Substitutions in a nanobody against a Pseudomonas DUF1311 protein

The target is a DUF1311 domain-containing protein from Pseudomonas, or possibly one domain of it. Its site is a helical surface that mixes acidic, basic and hydrophobic side chains. All structures and binding outcomes here are computed, and none is measured in an assay.

Target sequence: MKSVIAGSMLALSSQAMAGSECGQFISDVDIIECVTQESERADARLDDTFQSLLDELESQGQNNPHALEARELLIRAQNQWAAFRKTDCDAQFALDQGGSVRLPAYQFCMIDHAQQREQQLEGFID

Starting nanobody sequence: QVQLVESGGGLVQAGGSLRLSCAASGYNFDILVAGWFRQAPGKEREGVAAMYWDHDITLYADSVKGRFTISRDKGKNTVYLQMDSLKPEDTATYYCAALVSNGGTGLRLQWGQGTQVTVSS

Here is the predicted structure of the unmutated complex.
């Protein structure tokens, strides 16, 4: 006699639901804190990816001086990207100020840019 | 490293006023968002007020709307909380928090150490 294990369709990972939990807060200030923590985490992931890429290019530089040149240019590009992100998000947020602004649109803009940049950097060597 | 230091807490009678200050100091940083939070003993921390540093947008918890005012002085890297018409239920440790960056990267949510506000009946 063989036992059949029924899969639970109700099992959800708490990790997959973490980002959606910011919408559960009623207070606008608590929503701001929650999404601000998400923006901190997105930037931490981006920084980890960026540092790993710089370390890889430094390692390749032992045999390829062009890898060291790429490393220097990426540092400069990242600084320019950061300035671009802030100005872009300032512009989008200024446009939203004319409406019913209750959501942390600024932090969502910052998160979206960080995630896109993380993907760009992950693809740099690949 | 950015450091946030709160001041201005104390003991006040119900109906009174206090003004909290939070000074940010450090090397090469920008403040993007700043806010005030509070925690009473045995309760979860709750948001009180927040503002966007480079925009004229402020947000308040419903329990403090009309009584509290958040503001900042960009030249001093300081955020303020003016608390008027204080009630015993406003008694808590008040924390300053700020989302800061270094040249637009490395976003960090920094917290102060807190300042006690006690409102007596």
């Amino acid at each position: 006699m063989k036992s059949v294990i029924a899969g639970s369709m109700l099992a959800l990972s708490s990790q997959a639901m973490a980002g959606s939990e910011c919408g559960q807060f009623i207070s606008d200030v608590d929503i701001i804190e929650c999404v601000t923590q998400e923006s901190e985490r997105a930037d931490a992931r981006l920084d980890d990816t960026f540092q790993s890429l710089l370390d890889e290019l430094e390692s390749q530089g032992q045999n390829n001086p062009h890898a060291l040149e790429a490393r220097e240019l990426l540092i400069r590009a990242q600084n320019q990207w950061a300035a671009f992100r802030k100005t872009d998000c300032d512009a989008q947020f200024a446009l939203d100020q004319g409406g019913s602004v209750r959501l942390p649109a600024y932090q969502f803009c910052m998160i979206d840019h960080a995630q896109q940049r993380e993907q760009q950097l992950e693809g740099f060597i690949d | 490293q950015v450091q946030l230091v709160e001041s201005g807490g104390g003991l006040v009678q119900a109906g009174g006023s206090l003004r909290l200050s939070c000074a940010a100091s450090g090397y090469n940083f920008d403040i993007l968002v700043a806010g005030w939070f509070r925690q009473a003993p045995g309760k979860e921390r709750e948001g009180v007020a927040a503002m966007y540093w480079d925009h004229d947008i402020t947000l308040y918890a419903d329990s403090v709307k009309g009584r509290f005012t958040i503001s900042r002085d960009k030249g001093k890297n300081t955020v303020y909380l003016q608390m008027d018409s204080l009630k015993p239920e406003d008694t808590a440790t008040y924390y300053c928090a700020a989302l800061v960056s270094n040249g637009g990267t490395g976003l960090r949510l920094q917290w102060g150490q807190g300042t006690q506000v006690t409102v007596s009946s």

Numbering is sequential along each chain and follows no antibody scheme. The starting binder's CDR2 meets target I32, D90, F93, Q97, Y106 and Q107. Its CDR3 runs past target T36, E40, D43, R85 and M110, and its framework touches target V29, D30 and E33. Each step modifies the running best, initially the starting design, and all substitutions are in the binder.

Step 1 makes L59N in CDR2, and predicted binding strength is far lower than for the starting design. The leucine packs against target D28 and I32, whereas the variant has no reliable docked arrangement. Asparagine is similar in size but polar, so the position probably needs a hydrophobic side chain. The starting design is retained.

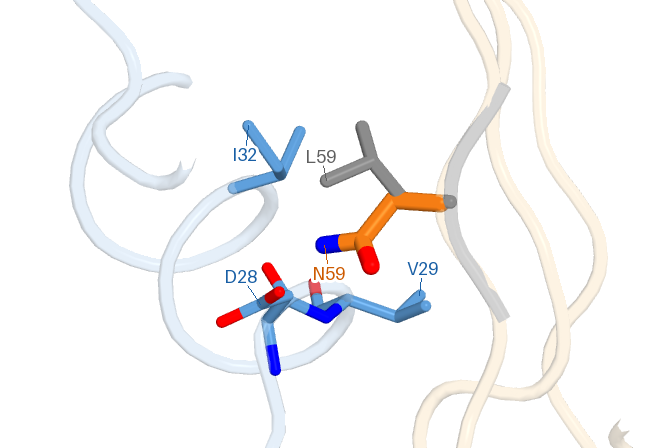
L59N overlaid on the earlier pose, with the old side chain gray, the new one orange and target D28, V29 and I32 blue. Each close-up shows one of several predicted models, with close polar atoms joined by dashes; the description keeps to bonds found in a majority of the models.

Step 2 combines H55M in CDR2 with G104L in CDR3, a pair predicted to disfavor binding. The histidine hydrogen-bonds to target D90 and Q97, while methionine only packs against F93. At binder position 104, a backbone hydrogen bond to target R85 gives way to packing on N79. The pose shifts, and binder Y52 trades target Y106 and Q107 for L103. Either loss of polar contact could contribute, and neither substitution is kept.

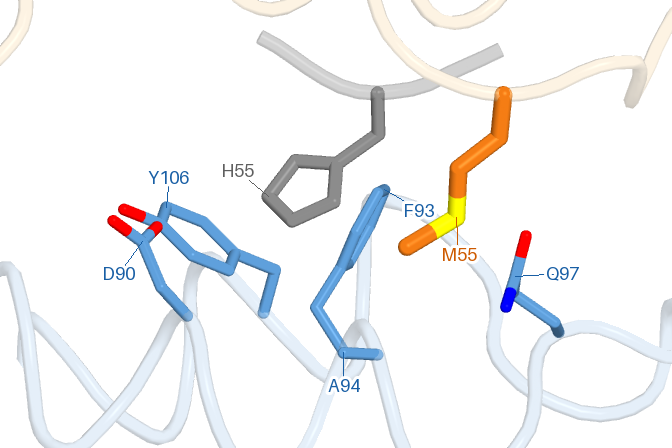
H55M with target D90, F93 and Q97.

In step 3, the CDR2 variant D56N/L59N is predicted to bind the target much worse. Binder D56 only grazes target Q97 beforehand, and no dependable pose emerges afterward. L59N alone has the same effect, so the discarded pair says little about D56N.

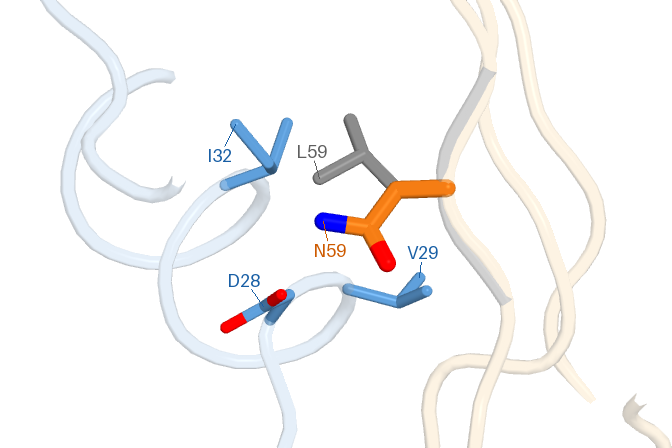
L59N overlaid on the earlier pose, near target D28, V29 and I32.

Step 4 introduces Y52R in CDR2, modelled as a far worse binder than the running best. The tyrosine packs among target I32, F93, Y106 and Q107 and hydrogen-bonds to Q107. The arginine variant cannot be placed with confidence, plausibly because a flexible, charged side chain suits this largely nonpolar pocket poorly. Tyrosine stays.

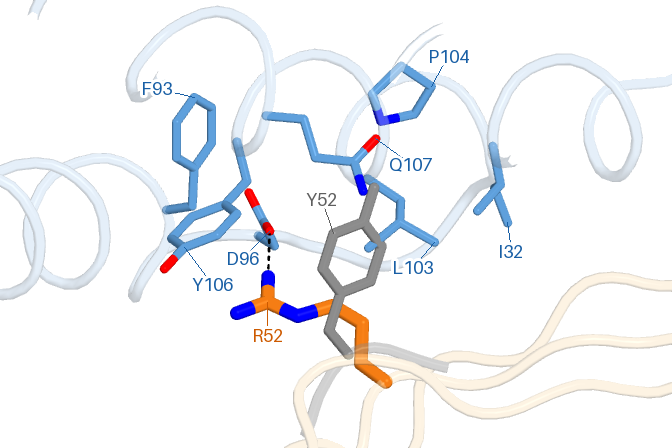
Y52R among target I32, F93, Y106 and Q107.

Step 5 makes L59I, and predicted binding strength is higher than for the running best. Isoleucine packs against the same target residues, D28 and I32, so the contacts do not explain the gain. It preserves the hydrophobic character that asparagine removes, and its branching nearer the backbone may fit better. L59I is carried forward.

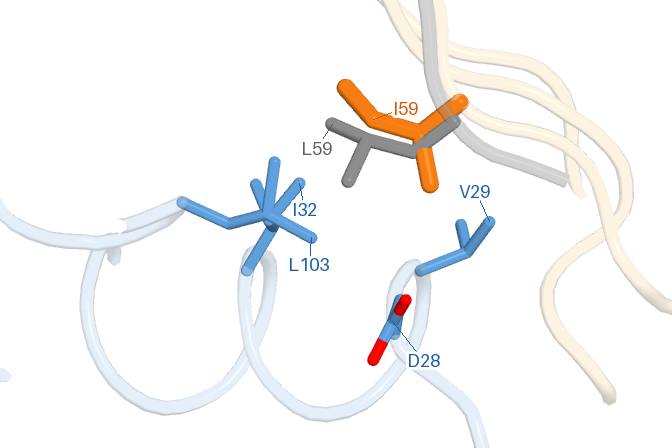
L59I with target D28, I32 and L103.

Step 6 pairs V33I in CDR1 with R108K in CDR3, which together are predicted to favor binding. The valine scarcely reaches target I32 and Q107, while the larger isoleucine packs against Q107. The arginine only brushes target E40, while lysine forms a salt bridge with it. Both contacts could help, and their shares cannot be separated. Both substitutions enter the running best.

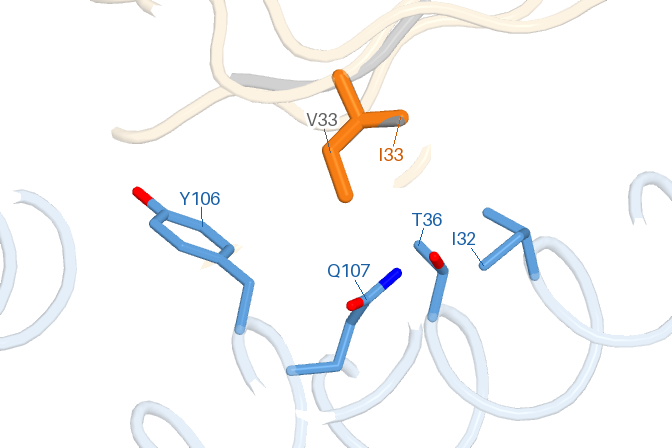
V33I with target I32, Y106 and Q107.

In step 7, the Y52F variant is predicted to bind far worse. The tyrosine now packs against target F93, L103, Y106 and Q107 and still hydrogen-bonds to Q107. Phenylalanine lacks only the hydroxyl, yet the variant has no credible pose. This suggests that the hydrogen bond matters as well as the ring, and tyrosine is retained.

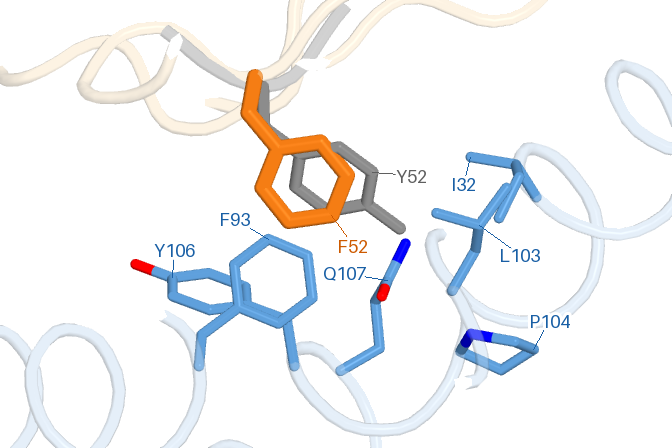
Y52F overlaid on the earlier pose, among target F93, L103, Y106 and Q107.

Step 8 introduces H55V, computed to be a much worse binder than the running best. The histidine hydrogen-bonds to target D90 and packs against D90, F93 and Q97. The variant does not dock convincingly, and it is dropped. Like methionine, valine offers no side-chain hydrogen bond to the carboxylate, which may account for the loss.

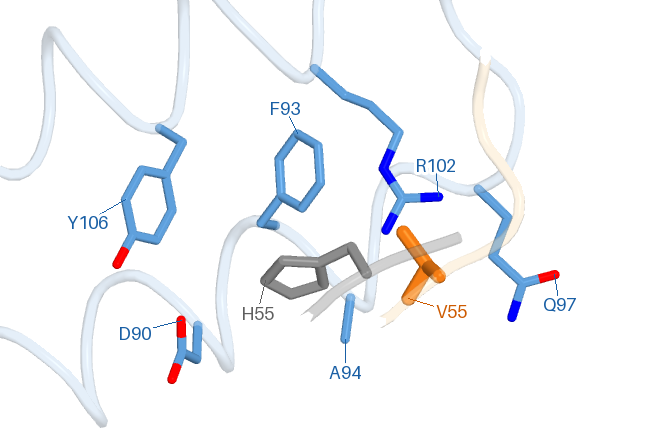
H55V with target D90, F93 and Q97.

Step 9 combines D54E in CDR2 with L107E in CDR3, and predicted binding strength is lower than for the running best. Binder D54 forms a salt bridge with target K86, which the longer glutamate hardly touches. Binder E107 keeps the leucine's backbone hydrogen bond to target D43 and adds a hydrogen bond to S39 and a salt bridge with R85. However, it loses packing on M110 and puts negative charge beside D43. The new polar contacts apparently do not offset the costs, and the pair is set aside.

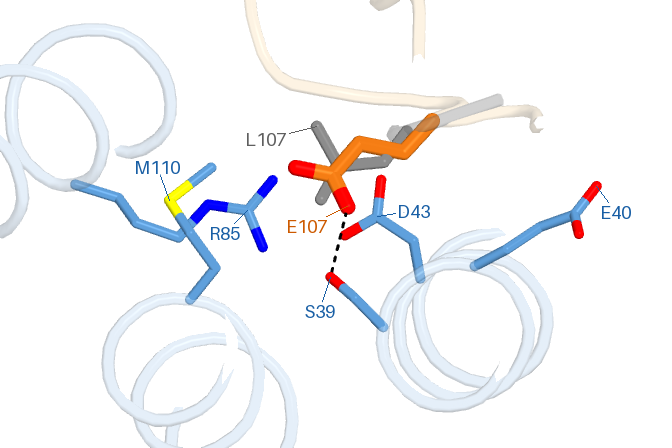
L107E with target S39, D43, R85 and M110.

Step 10 joins the reversion I33V with G106D in CDR3, and together they are predicted to disfavor binding strongly. The valine gives up packing on target Q107. Binder residue 106 has only marginal contact with target D43 before and after, so the contacts hardly explain so large a drop. An aspartate near D43, or the loss of glycine's flexibility, may contribute. Neither change is kept.

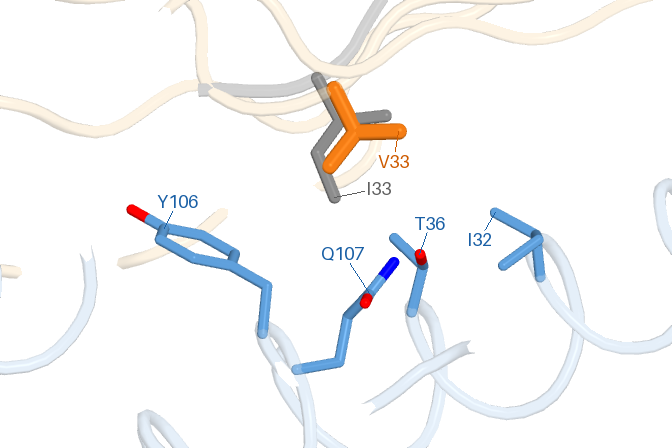
I33V with target I32, Y106 and Q107.

In step 11, the H55R variant is expected to bind the target far worse. Arginine could in principle pair with target D90, but no reliable pose results. Histidine stays, and its advantage may lie in a compact ring that both hydrogen-bonds to D90 and packs against F93.

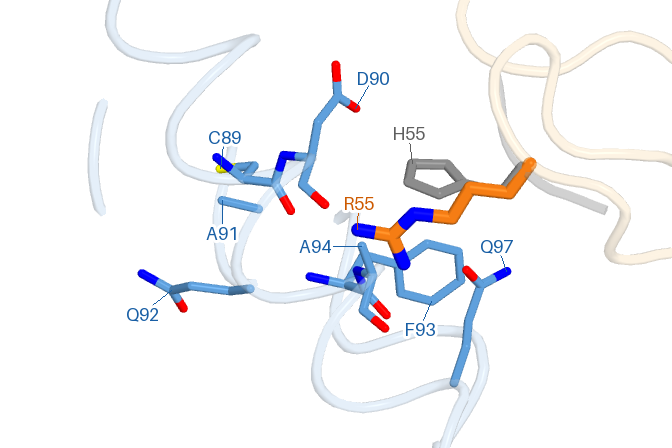
H55R overlaid on the earlier pose, near target D90, F93 and Q97.

Step 12 introduces L107F, modelled as a much worse binder than the running best. The leucine packs against target D43 and M110, with its backbone bonded to D43. Phenylalanine is also hydrophobic, but the variant's placement is uncertain, so shape probably matters here too. Leucine remains.

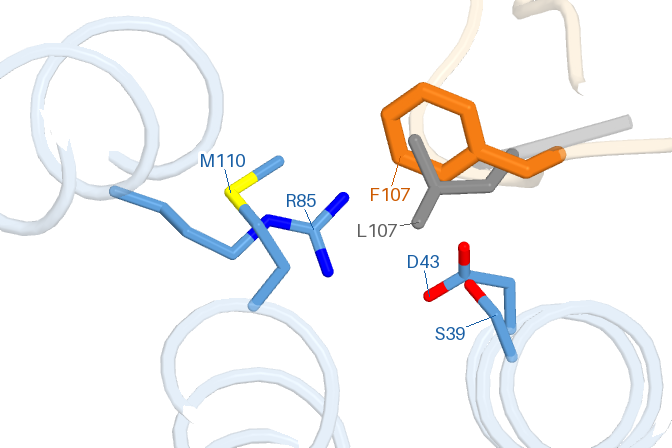
L107F with target S39, D43, R85 and M110.

Step 13 combines D30K in CDR1 with A50P in CDR2, and predicted binding strength is far lower than for the running best. Binder D30 lies against target K86, and binder A50 just reaches target V29. The variant has no trustworthy pose and is discarded. Lysine could repel K86 and proline could distort the binder's backbone, but neither effect is isolated.

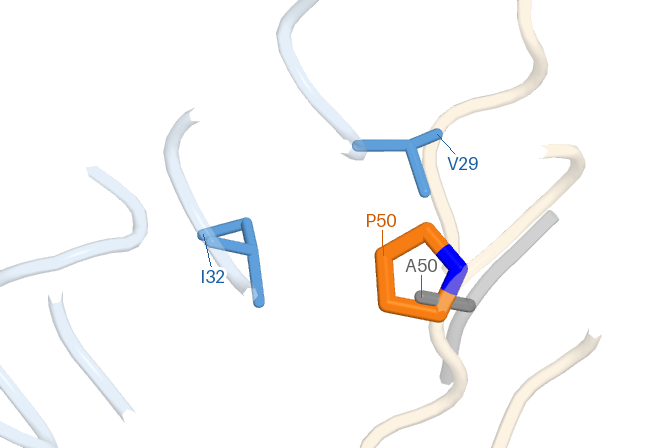
A50P overlaid on the earlier pose, near target V29 and I32.

Step 14 pairs I57V in CDR2 with N102R in CDR3, which together are predicted to favor binding. Valine keeps the isoleucine's packing on target F93 and Q97 and adds L103. Binder residue 102 makes no lasting target contact in either form. Nearby, contacts seen in the starting design return: the backbones of binder G104 and G106 bond to target R85 and D43, and binder T105 packs against target A82. Either substitution might help seat CDR3 indirectly, and both are carried forward.

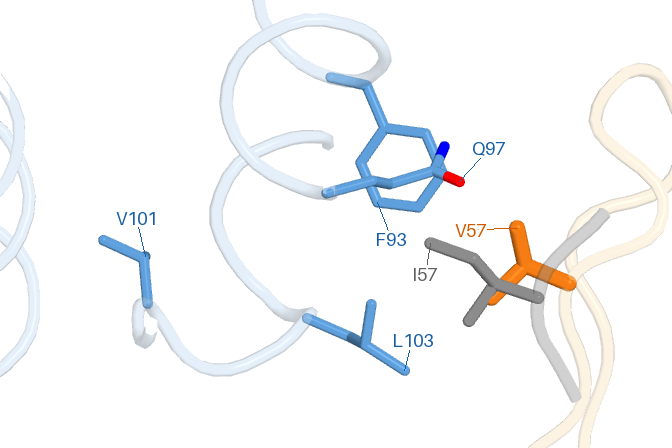
I57V with target F93, Q97 and L103.

In step 15, the I33T/Y52G variant is predicted to bind much worse. Glycine removes the ring and the hydrogen bond to target Q107, leaving only a faint contact with F93. The threonine packs against target F93 and Y106 instead of Q107. The pose shifts, breaking the salt bridge from binder R45 to target E33 and the backbone bond from binder G47 to target D30. An emptied pocket is a plausible cause, though the threonine may contribute. The pair is dropped.

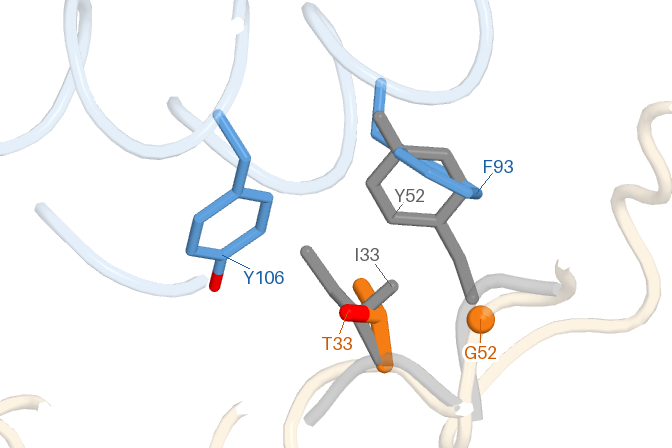
Y52G and I33T with target F93 and Y106, the old binder overlaid on the new pose.

Step 16 introduces L32F in CDR1 with Y52W, computed to give a far worse binder than the running best. The phenylalanine packs against target K86, Y106 and M110, which the leucine only skims. Tryptophan keeps the packing on target F93, L103 and Y106 and adds I32, but loses Q107. Binder G104 and G106 also lose their backbone bonds. The extra bulk seems not to compensate for these hydrogen bonds, and neither substitution is kept.

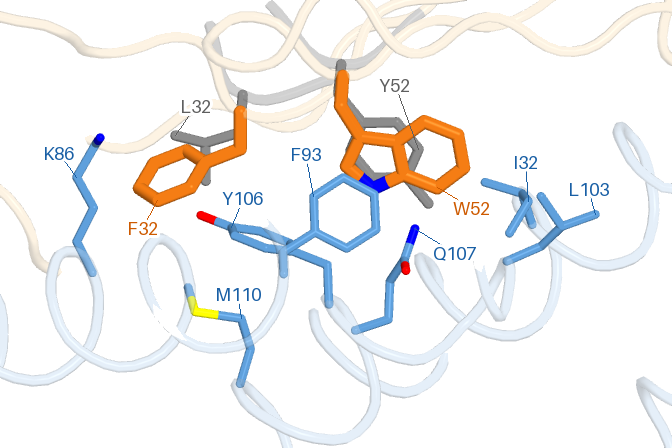
Y52W and L32F with target K86, F93, Y106, Q107 and M110.

Step 17 combines the reversion V57I with L107S, and predicted binding strength is far lower than for the running best. The isoleucine loses contact with target L103. Serine keeps the backbone bond to target D43 and adds one from its side chain, but gives up the leucine's packing on S39, D43 and M110. The backbone bonds of binder G104 and G106 again disappear. Lost nonpolar packing may be responsible, though the two effects are not separated. The running best is unchanged.

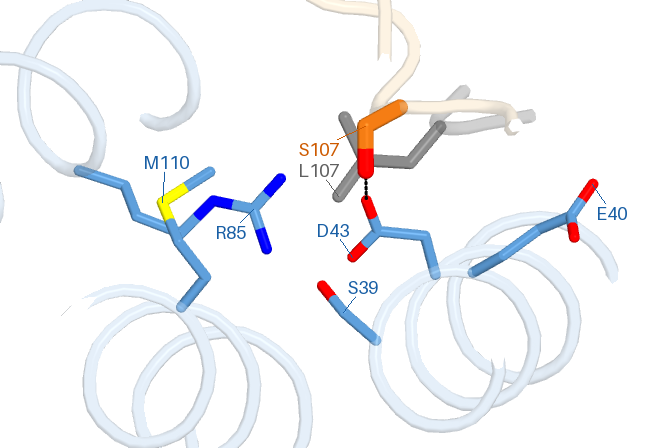
L107S with target S39, D43 and M110.

The overall best is the step 14 design, carrying V33I/I57V/L59I/N102R/R108K. It has a confidently modelled interface and is predicted to bind far better than the starting design.

Final nanobody sequence: QVQLVESGGGLVQAGGSLRLSCAASGYNFDILIAGWFRQAPGKEREGVAAMYWDHDVTIYADSVKGRFTISRDKGKNTVYLQMDSLKPEDTATYYCAALVSRGGTGLKLQWGQGTQVTVSS

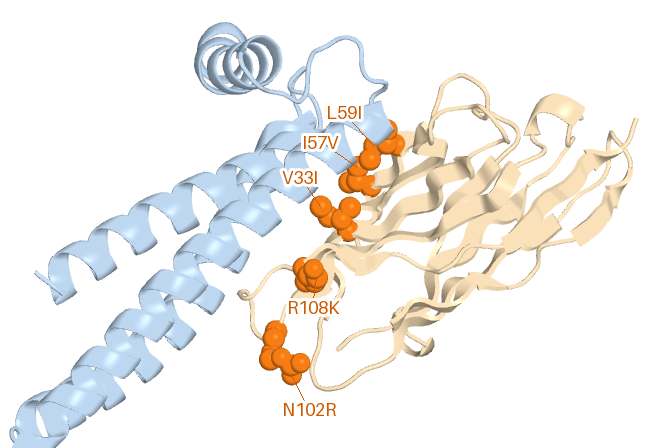
The final complex, with the target pale blue, the binder pale orange and side chains that differ from the start as orange spheres.

Against this target, the predictions favor tyrosine at binder position 52, packed among target F93, L103 and Y106 and bonded to Q107. They also favor histidine at 55 against target D90 and F93, and leucine at 107 against target D43 and M110. Branched hydrophobic side chains suit the surrounding positions, most clearly isoleucine at 59 beside target I32. Binder I33, V57, R102 and K108 are supported only as members of pairs.

The best modelled interface also keeps salt bridges from binder R45, D54 and K108 to target E33, K86 and E40, respectively, and backbone bonds from binder G104 and G106 to target R85 and D43. The predictions argue against asparagine at binder position 59, every tested replacement at 52, 55 and 107, and probably added negative charge near target D43. Overall, they favor small adjustments of shape that preserve the existing hydrogen bonds and nonpolar packing.